Shaping an antibody against a DUF4142 protein

The target is a DUF4142 domain-containing protein from Mucilaginibacter corticis, possibly just one domain of it. Its site is largely helical, with a nonpolar patch bordered by charged side chains.

Target sequence: MTVLPAGLDAEHQAKSDSLSKLSGSAFDKAYVAAMVEGHQKTLALMQSEASGGKDADLKAFATKTAPVVQHHLEEIQKIQTNLK

Starting antibody Fv: VH: EVQLLESGPELVRLGASVKVSCKASGYSFDKYIMYWVKQSHGKSLEWIGYILPEDGLTSYNQKFKGKATLTVDKSSSTAFMHLNSLTSEDSAVYYCARTDIGSKYAIGMAYWGQGTSVTVSS VL: DIVMTQAAPSVPVTPGESVSISCRSSKSVVDFFGITELYWFLQRPGQSPQLLIYRVSNRASGVPDRFSGSGSGTAFTLRISKVEAEDVGVYYCMQDLLMRATFGGGTKLDVK

The predicted pose of the binder on its target:
């Protein structure tokens, strides 16, 4: 369970719930900031594995998946900007 | 235009080896994962393995470990699959297939070669 | 291995009608990022497979909007509305969870 980053499950949340109801409250700002930070950390790990990884399966998965994680991060960052 | 051009049909003897090539054009060969897929006559598709052309790292379906060996030649943008110790069960069409990885998507087996027919005869 | 099952080996259809092709996986094909790695391919007679749908419901470039995909969990459907003669061929579902791809047995669309 804790092996998977919780921040990447947020794709469904960010697109279905948070976008339509964000207000800019302190809670909303903190939640989105945590999502941004979580995605940034996950992306950095995947990019490191994609560039320097030694295990074929992990490297291949990271290579394929990092662009999707980056796209999700960019969408969440747009939401963060709009809360200000 | 992305193109994957595979080598021509092979008629090979029982117990021999064969090497199928897949020449890539229209893209940066190093940046995309290459799959190999087997299709036996009248049957479904089986994933054989994949190779990361940048550094030659490979991963195989357990069923094909020891049967198939995947390599690349980066200077010619060509992927290779070597099959050893051929039996009649190795008679099939073999495809190379490339991932598509963009700034907002990642897709397995998005582009396919035309296939190489391998026929193993006694 | 995740077993992909297409229960119908063929489906007859008349041009202009709609058809659905079913696919089931032996277990979830959702990765730890919440992405469902389910794909549909068409193999026309004498040709290599062609990607139609990726990640359940996304049409590949150049694929007409009469093709749509749906599903969740372990049950998936490819729908073809207003079938055309060019849609003849064998349709395969595929899962690619953790880069360990497996294919369904295929469903032949027999356009009359």
């Amino acid at each position: 369970m804790t092996v998977l980053p919780a921040g990447l499950d947020a794709e469904h949340q960010a697109k279905s719930d948070s976008l339509s109801k964000l207000s800019g409250s302190a809670f909303d700002k903190a939640y989105v900031a945590a999502m941004v930070e979580g995605h940034q950390k996950t992306l950095a790990l995947m990019q490191s594995e994609a560039s320097g990884g030694k295990d074929a399966d992990l490297k291949a998965f990271a290579t394929k998946t990092a662009p999707v994680v980056q796209h999700h991060l960019e969408e969440i960052q747009k939401i963060q900007t709009n809360l200000k | 235009e992305v193109q994957l051009l595979e080598s021509g049909p092979e008629l090979v003897r029982l117990g021999a080896s064969v090497k199928v090539s897949c020449k890539a054009s229209g893209y940066s060969f190093d940046k995309y994962i290459m799959y190999w897929v087997k299709q036996s006559h009248g049957k479904s598709l089986e994933w054989i393995g994949y190779i990361l052309p940048e550094d030659g790292l490979t991963s195989y379906n357990q069923k094909f470990k020891g049967k198939a060996t995947l390599t690349v030649d980066k200077s010619s943008s060509t992927a290779f699959m070597h099959l050893n110790s051929l039996t009649s069960e190795d008679s099939a069409v073999y495809y190379c297939a490339r991932t598509d990885i963009g700034s907002k998507y990642a897709i397995g087996m998005a582009y396919w070669g035309q296939g190489t027919s391998v026929t193993v005869s006694s | 291995d995740i077993v992909m099952t297409q229960a119908a080996p063929s489906v007859p259809v008349t041009p202009g009608e709609s058809v659905s092709i079913s696919c089931r996986s032996s277990k979830s094909v959702v990765d730890f990022f919440g992405i469902t790695e389910l794909y549909w391919f068409l193999q026309r007679p004498g040709q290599s497979p062609q990607l139609l749908i990726y990640r359940v419901s996304n049409r590949a470039s150049g694929v007409p909007d009469r093709f749509s995909g749906s599903g969740s969990g372990t049950a998936f459907t490819l729908r073809i509305s207003k079938v055309e003669a060019e849609d003849v061929g064998v349709y395969y579902c595929m899962q690619d969870l953790l880069m360990r791809a497996t294919f369904g047995g295929g469903t032949k669309l027999d356009v009359k």

H: and L: mark the antibody's heavy and light chains, and unprefixed residues belong to the target. Numbering is sequential along each chain. Computation, rather than experiment, lies behind every structure and every effect on binding described here. Each candidate is built on and compared with the incumbent, the best design so far.

Q: Would L:p.Met99Ala hurt the antibody's grip on the target?

A: Yes, it is predicted to weaken binding, so the starting design stays. In CDR-L3, L:Met99 lies against Ala60, Phe61 and Lys64. Alanine lacks that reach, which may matter in this background, but the candidate has no reliable modelled placement to inspect.

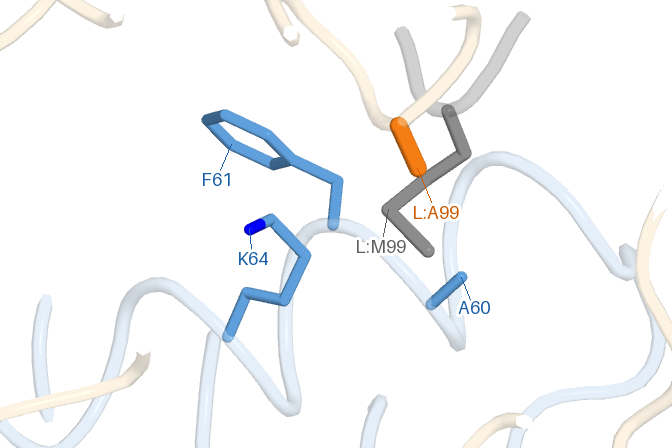
L:p.Met99Ala beside Ala60, Phe61 and Lys64, with the old side chain gray, the new one orange and target residues blue. In every panel, a dashed line is a polar contact in that particular model; some don't hold up in repeat predictions, and the text doesn't count them.

Q: True or false: combining H:p.Tyr32Asn, L:p.Phe33Met and L:p.Ile35Tyr changes binding very little.

A: False; predicted binding improves, and all three edits carry forward. In CDR-L1, L:Met33 keeps phenylalanine's contacts with Thr42 and Met46 but gives up Phe61, Thr65 and Val69. The larger L:Tyr35 adds Thr65 to isoleucine's contact with Val68. Position H:32 in CDR-H1 has no lasting contact either way, while H:Tyr50 gains hydrogen bonds to the backbone of Ala56 and Asp57. No single edit can take the credit.

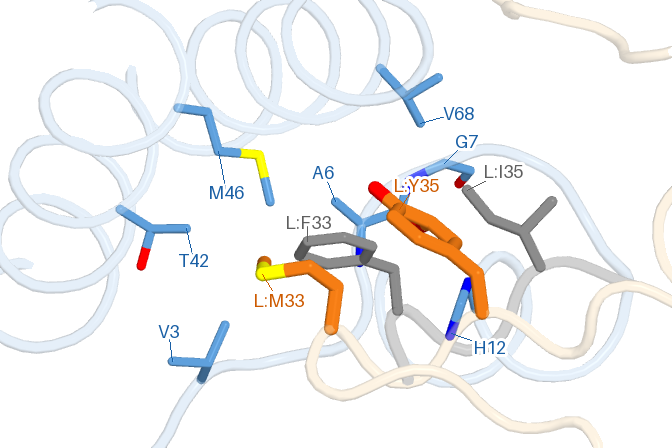
L:p.Phe33Met and L:p.Ile35Tyr, with target residues including Thr42, Met46 and Val68.

Q: Is the candidate with H:p.Asp55Glu, L:p.Leu98Ile and L:p.Arg100Ser predicted to improve on the incumbent?

A: No, it is a large predicted step backward. In the incumbent, H:Asp55 forms a salt bridge with Lys59, L:Leu98 rests on Phe61, and L:Arg100 pairs with Asp57. Serine cannot replace arginine's charge, a plausible cost, but the edits come together and the candidate's position on the target is uncertain.

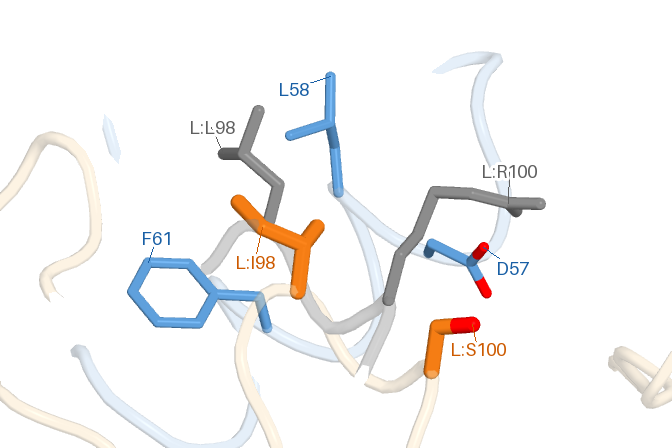
L:p.Leu98Ile and L:p.Arg100Ser near Asp57, Leu58 and Phe61.

Q: What is the binding consequence of L:p.Met99Ala in the present incumbent?

A: Enhanced predicted binding, and the edit is kept. Where methionine presses against Ala60, Phe61 and Lys64, alanine only grazes Ala60 and Lys64. Elsewhere, H:Ile33 gains Lys64, H:Lys104 reaches Glu74, H:Tyr50 moves its packing from Asp57 to Ala56, and L:Glu37 loses its salt bridge to Lys64. The same edit hurts the starting design, so its effect appears to depend on the edits adopted since.

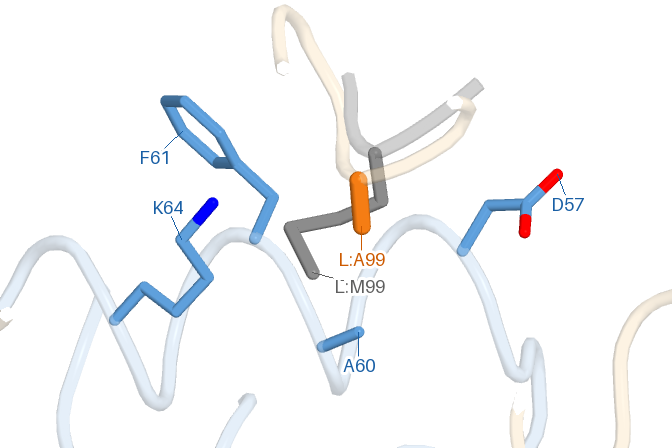
L:p.Met99Ala beside Asp57, Ala60, Phe61 and Lys64.

Q: Would H:p.Glu54Asp loosen the antibody's hold?

A: No, predicted binding holds steady, and the incumbent stays. In CDR-H2, glutamate just brushes Ala50, whereas the shorter aspartate forms a salt bridge with Lys59. That lysine already has H:Asp55 as a partner, which may be why another acid adds little.

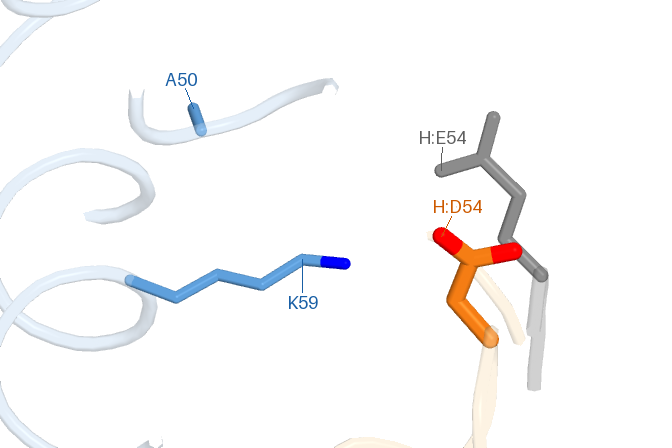
H:p.Glu54Asp near Ala50 and Lys59.

Q: True or false: H:p.Asp55Tyr makes little difference to binding.

A: False; predicted binding deteriorates sharply. A bulky, neutral ring cannot reproduce this CDR-H2 aspartate's salt bridge with Lys59. Lost charge or crowding could be responsible, though the model cannot place the candidate with confidence.

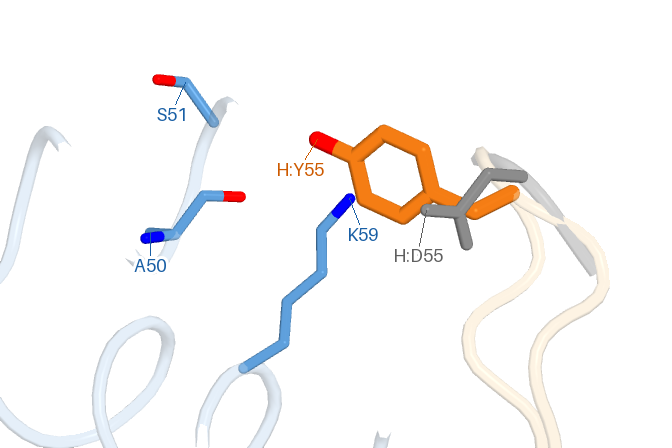
H:p.Asp55Tyr laid onto the earlier design's pose, near Ala50, Ser51 and Lys59.

Q: Could you tell me whether H:p.Ser59Val is predicted to be an improvement?

A: No, it is a major predicted setback. H:Ser59, also in CDR-H2, hydrogen-bonds to Asp57. Valine removes the hydroxyl and would put a branched, nonpolar group beside a charge. That is a likely cause, although no dependable bound structure emerges.

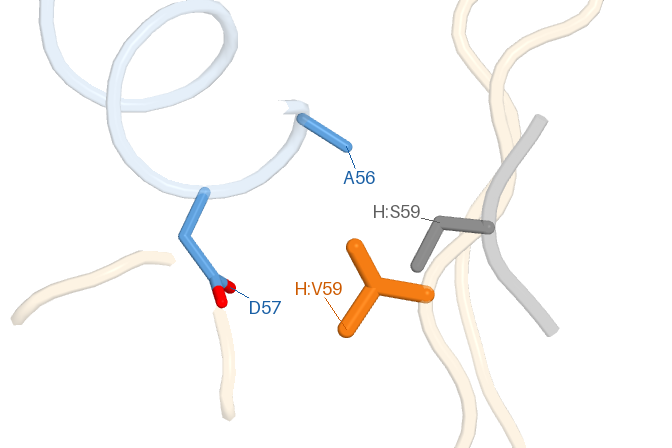
H:p.Ser59Val beside Ala56 and Asp57.

Q: How would you summarise the effect of L:p.Leu97His?

A: Stronger predicted binding, making this the incumbent. Neither leucine nor histidine at this CDR-L3 position keeps steady contact with the target. Elsewhere, L:Phe32 gains Thr42 and L:Ala99 gains Asp57, so the benefit may be indirect, perhaps through how the loops settle.

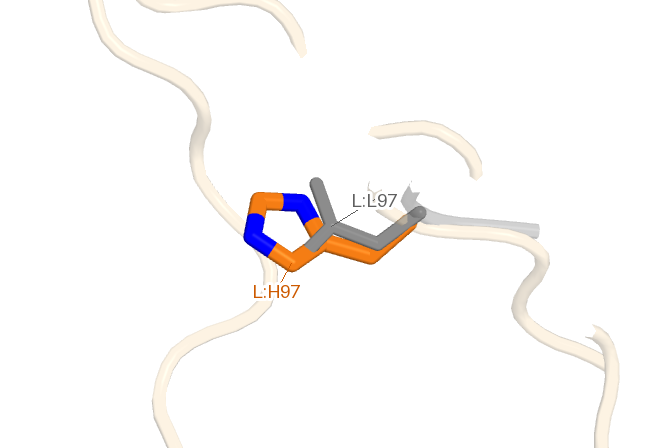
L:p.Leu97His, with the old binder laid onto the new pose and no target residue close enough to draw.

Q: Would the reversal L:p.Tyr35Ile hurt the grip?

A: No, binding is expected to stay level, and tyrosine remains. L:Tyr35 now touches Thr65, Val68, Val69 and His72, with a hydrogen bond to the histidine. Isoleucine keeps only the packing against Val68 and His72. Meanwhile L:Met33 picks up Val69 and L:Ala99 picks up Phe61, which may compensate.

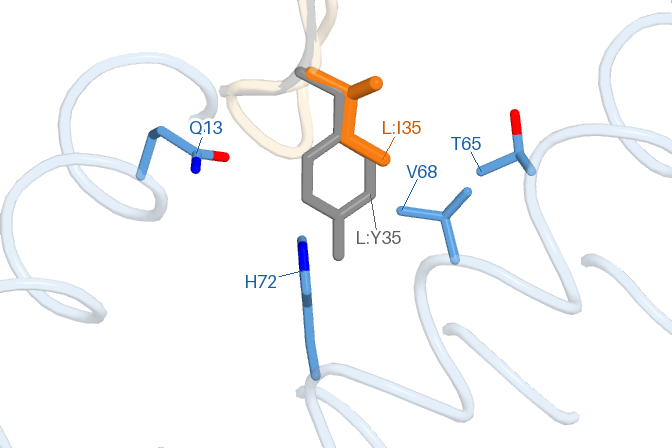
L:p.Tyr35Ile near Thr65, Val68 and His72, with the old binder laid onto the new pose.

Q: True or false: together, H:p.Leu52Val, L:p.Asp31Ser and L:p.Ser57Asn hardly alter binding.

A: False; modelled binding falls a long way. H:Leu52 spans Lys59 and Ala60, but the shorter valine reaches only Lys59. Position L:31 still meets Phe61. In CDR-L2, position L:57 loses its faint touch on Ala10, and neighbouring L:Asn58 stops packing against Asp9. Thinner packing may explain the drop, but no edit is isolated.

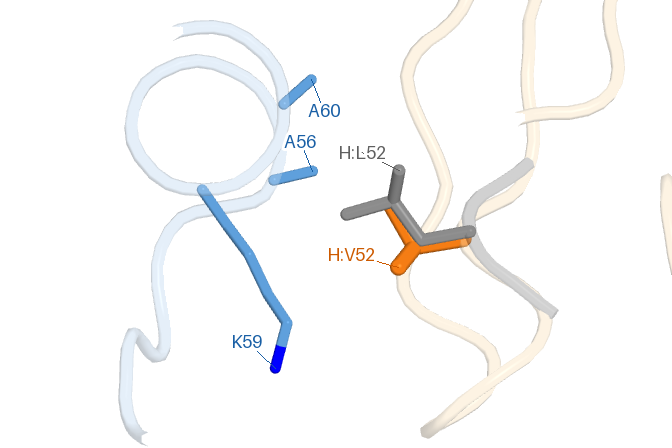
H:p.Leu52Val beside Ala56, Lys59 and Ala60.

Q: Is combining H:p.Ala106Val, L:p.Tyr35Ile and L:p.Leu98Tyr expected to beat the incumbent?

A: No, it is a predicted step backward. In CDR-H3, H:Val106 keeps Lys64 but loses Pro67. L:Ile35 retains only Val68, and L:Tyr98 meets Phe61 as leucine does. The antibody shifts, bringing L:Arg55 onto Val68 while other residues lose packing against Ala60, Lys64 and Glu74. Since L:p.Tyr35Ile alone is about neutral, the added bulk at the other positions, or the combination, probably matters.

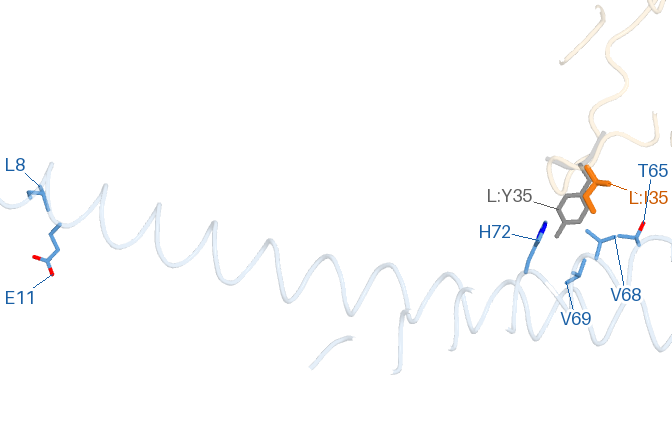
L:p.Tyr35Ile with target residues including Thr65, Val68, Val69 and His72.

Q: In brief, what does H:p.Thr58Phe do to binding?

A: Predicted binding is essentially unaltered, and the edit is not kept. Both threonine and phenylalanine merely skim Ala56, suggesting that this CDR-H2 position offers a large ring little target surface to cover.

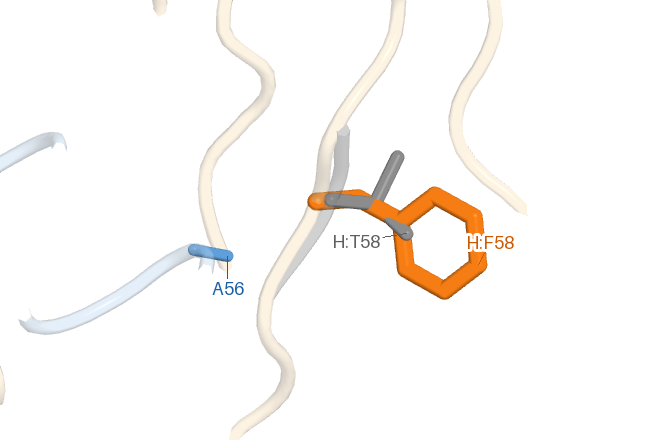
H:p.Thr58Phe near Ala56.

Q: Would H:p.Gly102Ile, L:p.Tyr39Gln and L:p.Leu98Arg together hurt the grip?

A: Yes, they are predicted to weaken it greatly. Position H:102 in CDR-H3 loses its slight touch on Pro67, and position L:39 has no stable contact before or after. L:Arg98 trades leucine's packing against Phe61 for glancing contact with Asp57 and Phe61. As the antibody moves, H:Lys104 leaves its Glu74 salt bridge for His71, though L:Glu37 regains Lys64. A charge may suit the Phe61 ring poorly, but the other edits could contribute.

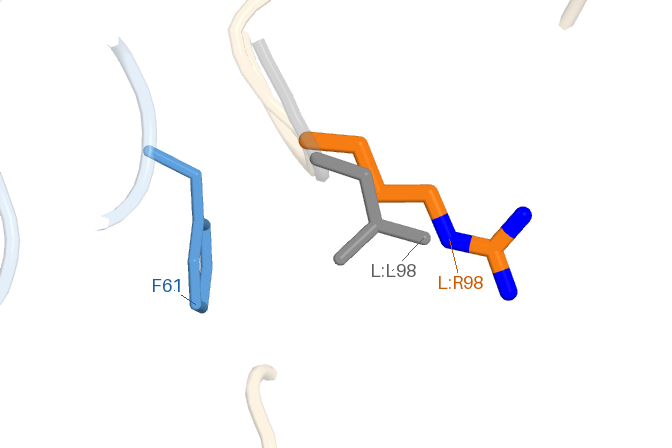
L:p.Leu98Arg beside Phe61.

Q: True or false: H:p.Gly102Asn, L:p.Asp31Val and L:p.Leu98Ser leave binding much as it is.

A: False; computed binding is far worse. Position H:102 still grazes Pro67 and position L:31 still meets Phe61, but small, polar L:Ser98 loses Phe61 and only brushes Asp57. The antibody shifts, parting H:Lys104 from Glu74 and costing L:Asn58 its packing against Asp9. Reduced cover of Phe61 is one possible cause in this combined change.

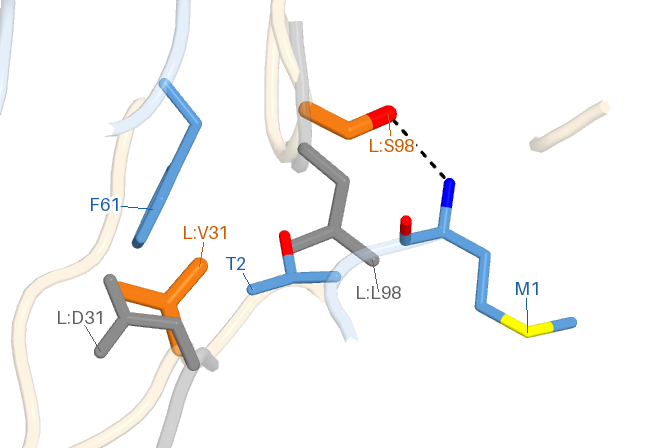
L:p.Leu98Ser and L:p.Asp31Val near Met1, Thr2 and Phe61, with the old binder laid onto the new pose.

Q: Is L:p.Asp96Glu predicted to be an improvement on the incumbent?

A: No, the prediction is roughly equal, so aspartate stays. Either acid at this CDR-L3 position forms a salt bridge with Lys64, suggesting room for the extra length. H:Tyr35 gains a hydrogen bond to Lys64 and L:Ala99 meets Phe61, without a clear benefit.

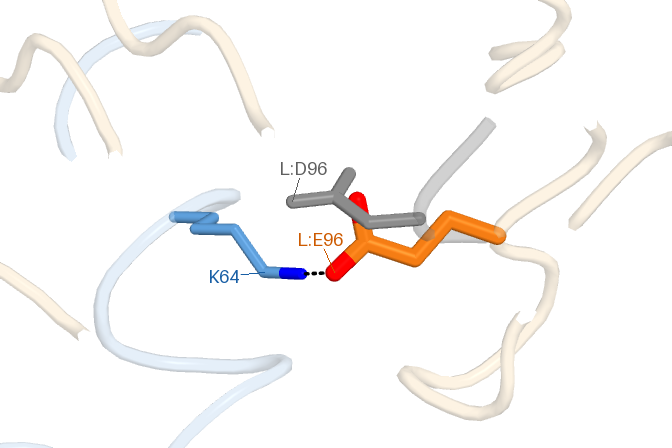
L:p.Asp96Glu beside Lys64.

The overall best design carries H:p.Tyr32Asn, L:p.Phe33Met, L:p.Ile35Tyr, L:p.Leu97His and L:p.Met99Ala. It is predicted to bind far better than the start, and its interface is modelled with confidence.

Final sequence: VH: EVQLLESGPELVRLGASVKVSCKASGYSFDKNIMYWVKQSHGKSLEWIGYILPEDGLTSYNQKFKGKATLTVDKSSSTAFMHLNSLTSEDSAVYYCARTDIGSKYAIGMAYWGQGTSVTVSS VL: DIVMTQAAPSVPVTPGESVSISCRSSKSVVDFMGYTELYWFLQRPGQSPQLLIYRVSNRASGVPDRFSGSGSGTAFTLRISKVEAEDVGVYYCMQDHLARATFGGGTKLDVK

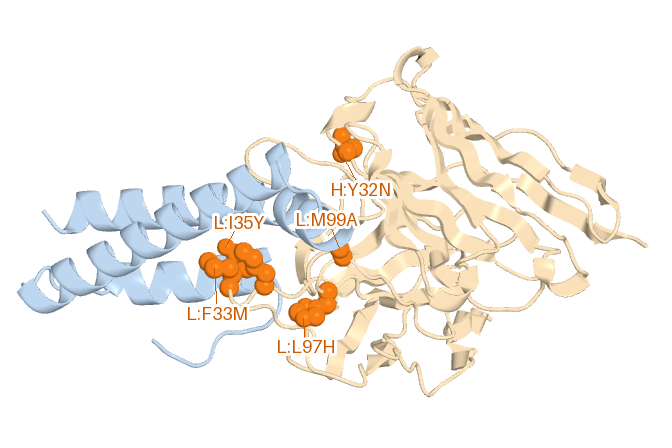
The whole final complex, with the target pale blue, the antibody pale orange and side chains that differ from the start as orange spheres.

The predictions favor a binder that gives the target's charges suitable partners. The clearest evidence supports aspartate at H:55 for Lys59 and a small hydroxyl side chain at H:59 for Asp57, which H:Tyr50 and L:Arg100 also engage. Either acid serves at L:96 opposite Lys64, and H:Lys104 pairs with Glu74.

They also favor close packing along the helical face: leucine at H:52 over Lys59 and Ala60, leucine at L:98 against Phe61, and alanine at H:106, although these preferences rest on combined edits. Tyrosine or isoleucine can cover Val68 from L:35. Histidine at L:97 seems to help indirectly, and alanine at L:99 helps only with the H:32, L:33 and L:35 set of edits in place. Extra bulk at H:58 or another salt bridge to Lys59 offers little. Above all, the predictions advise against swapping the polar residues at H:55 and H:59 for aromatic or nonpolar ones, and against combinations that uncover Phe61.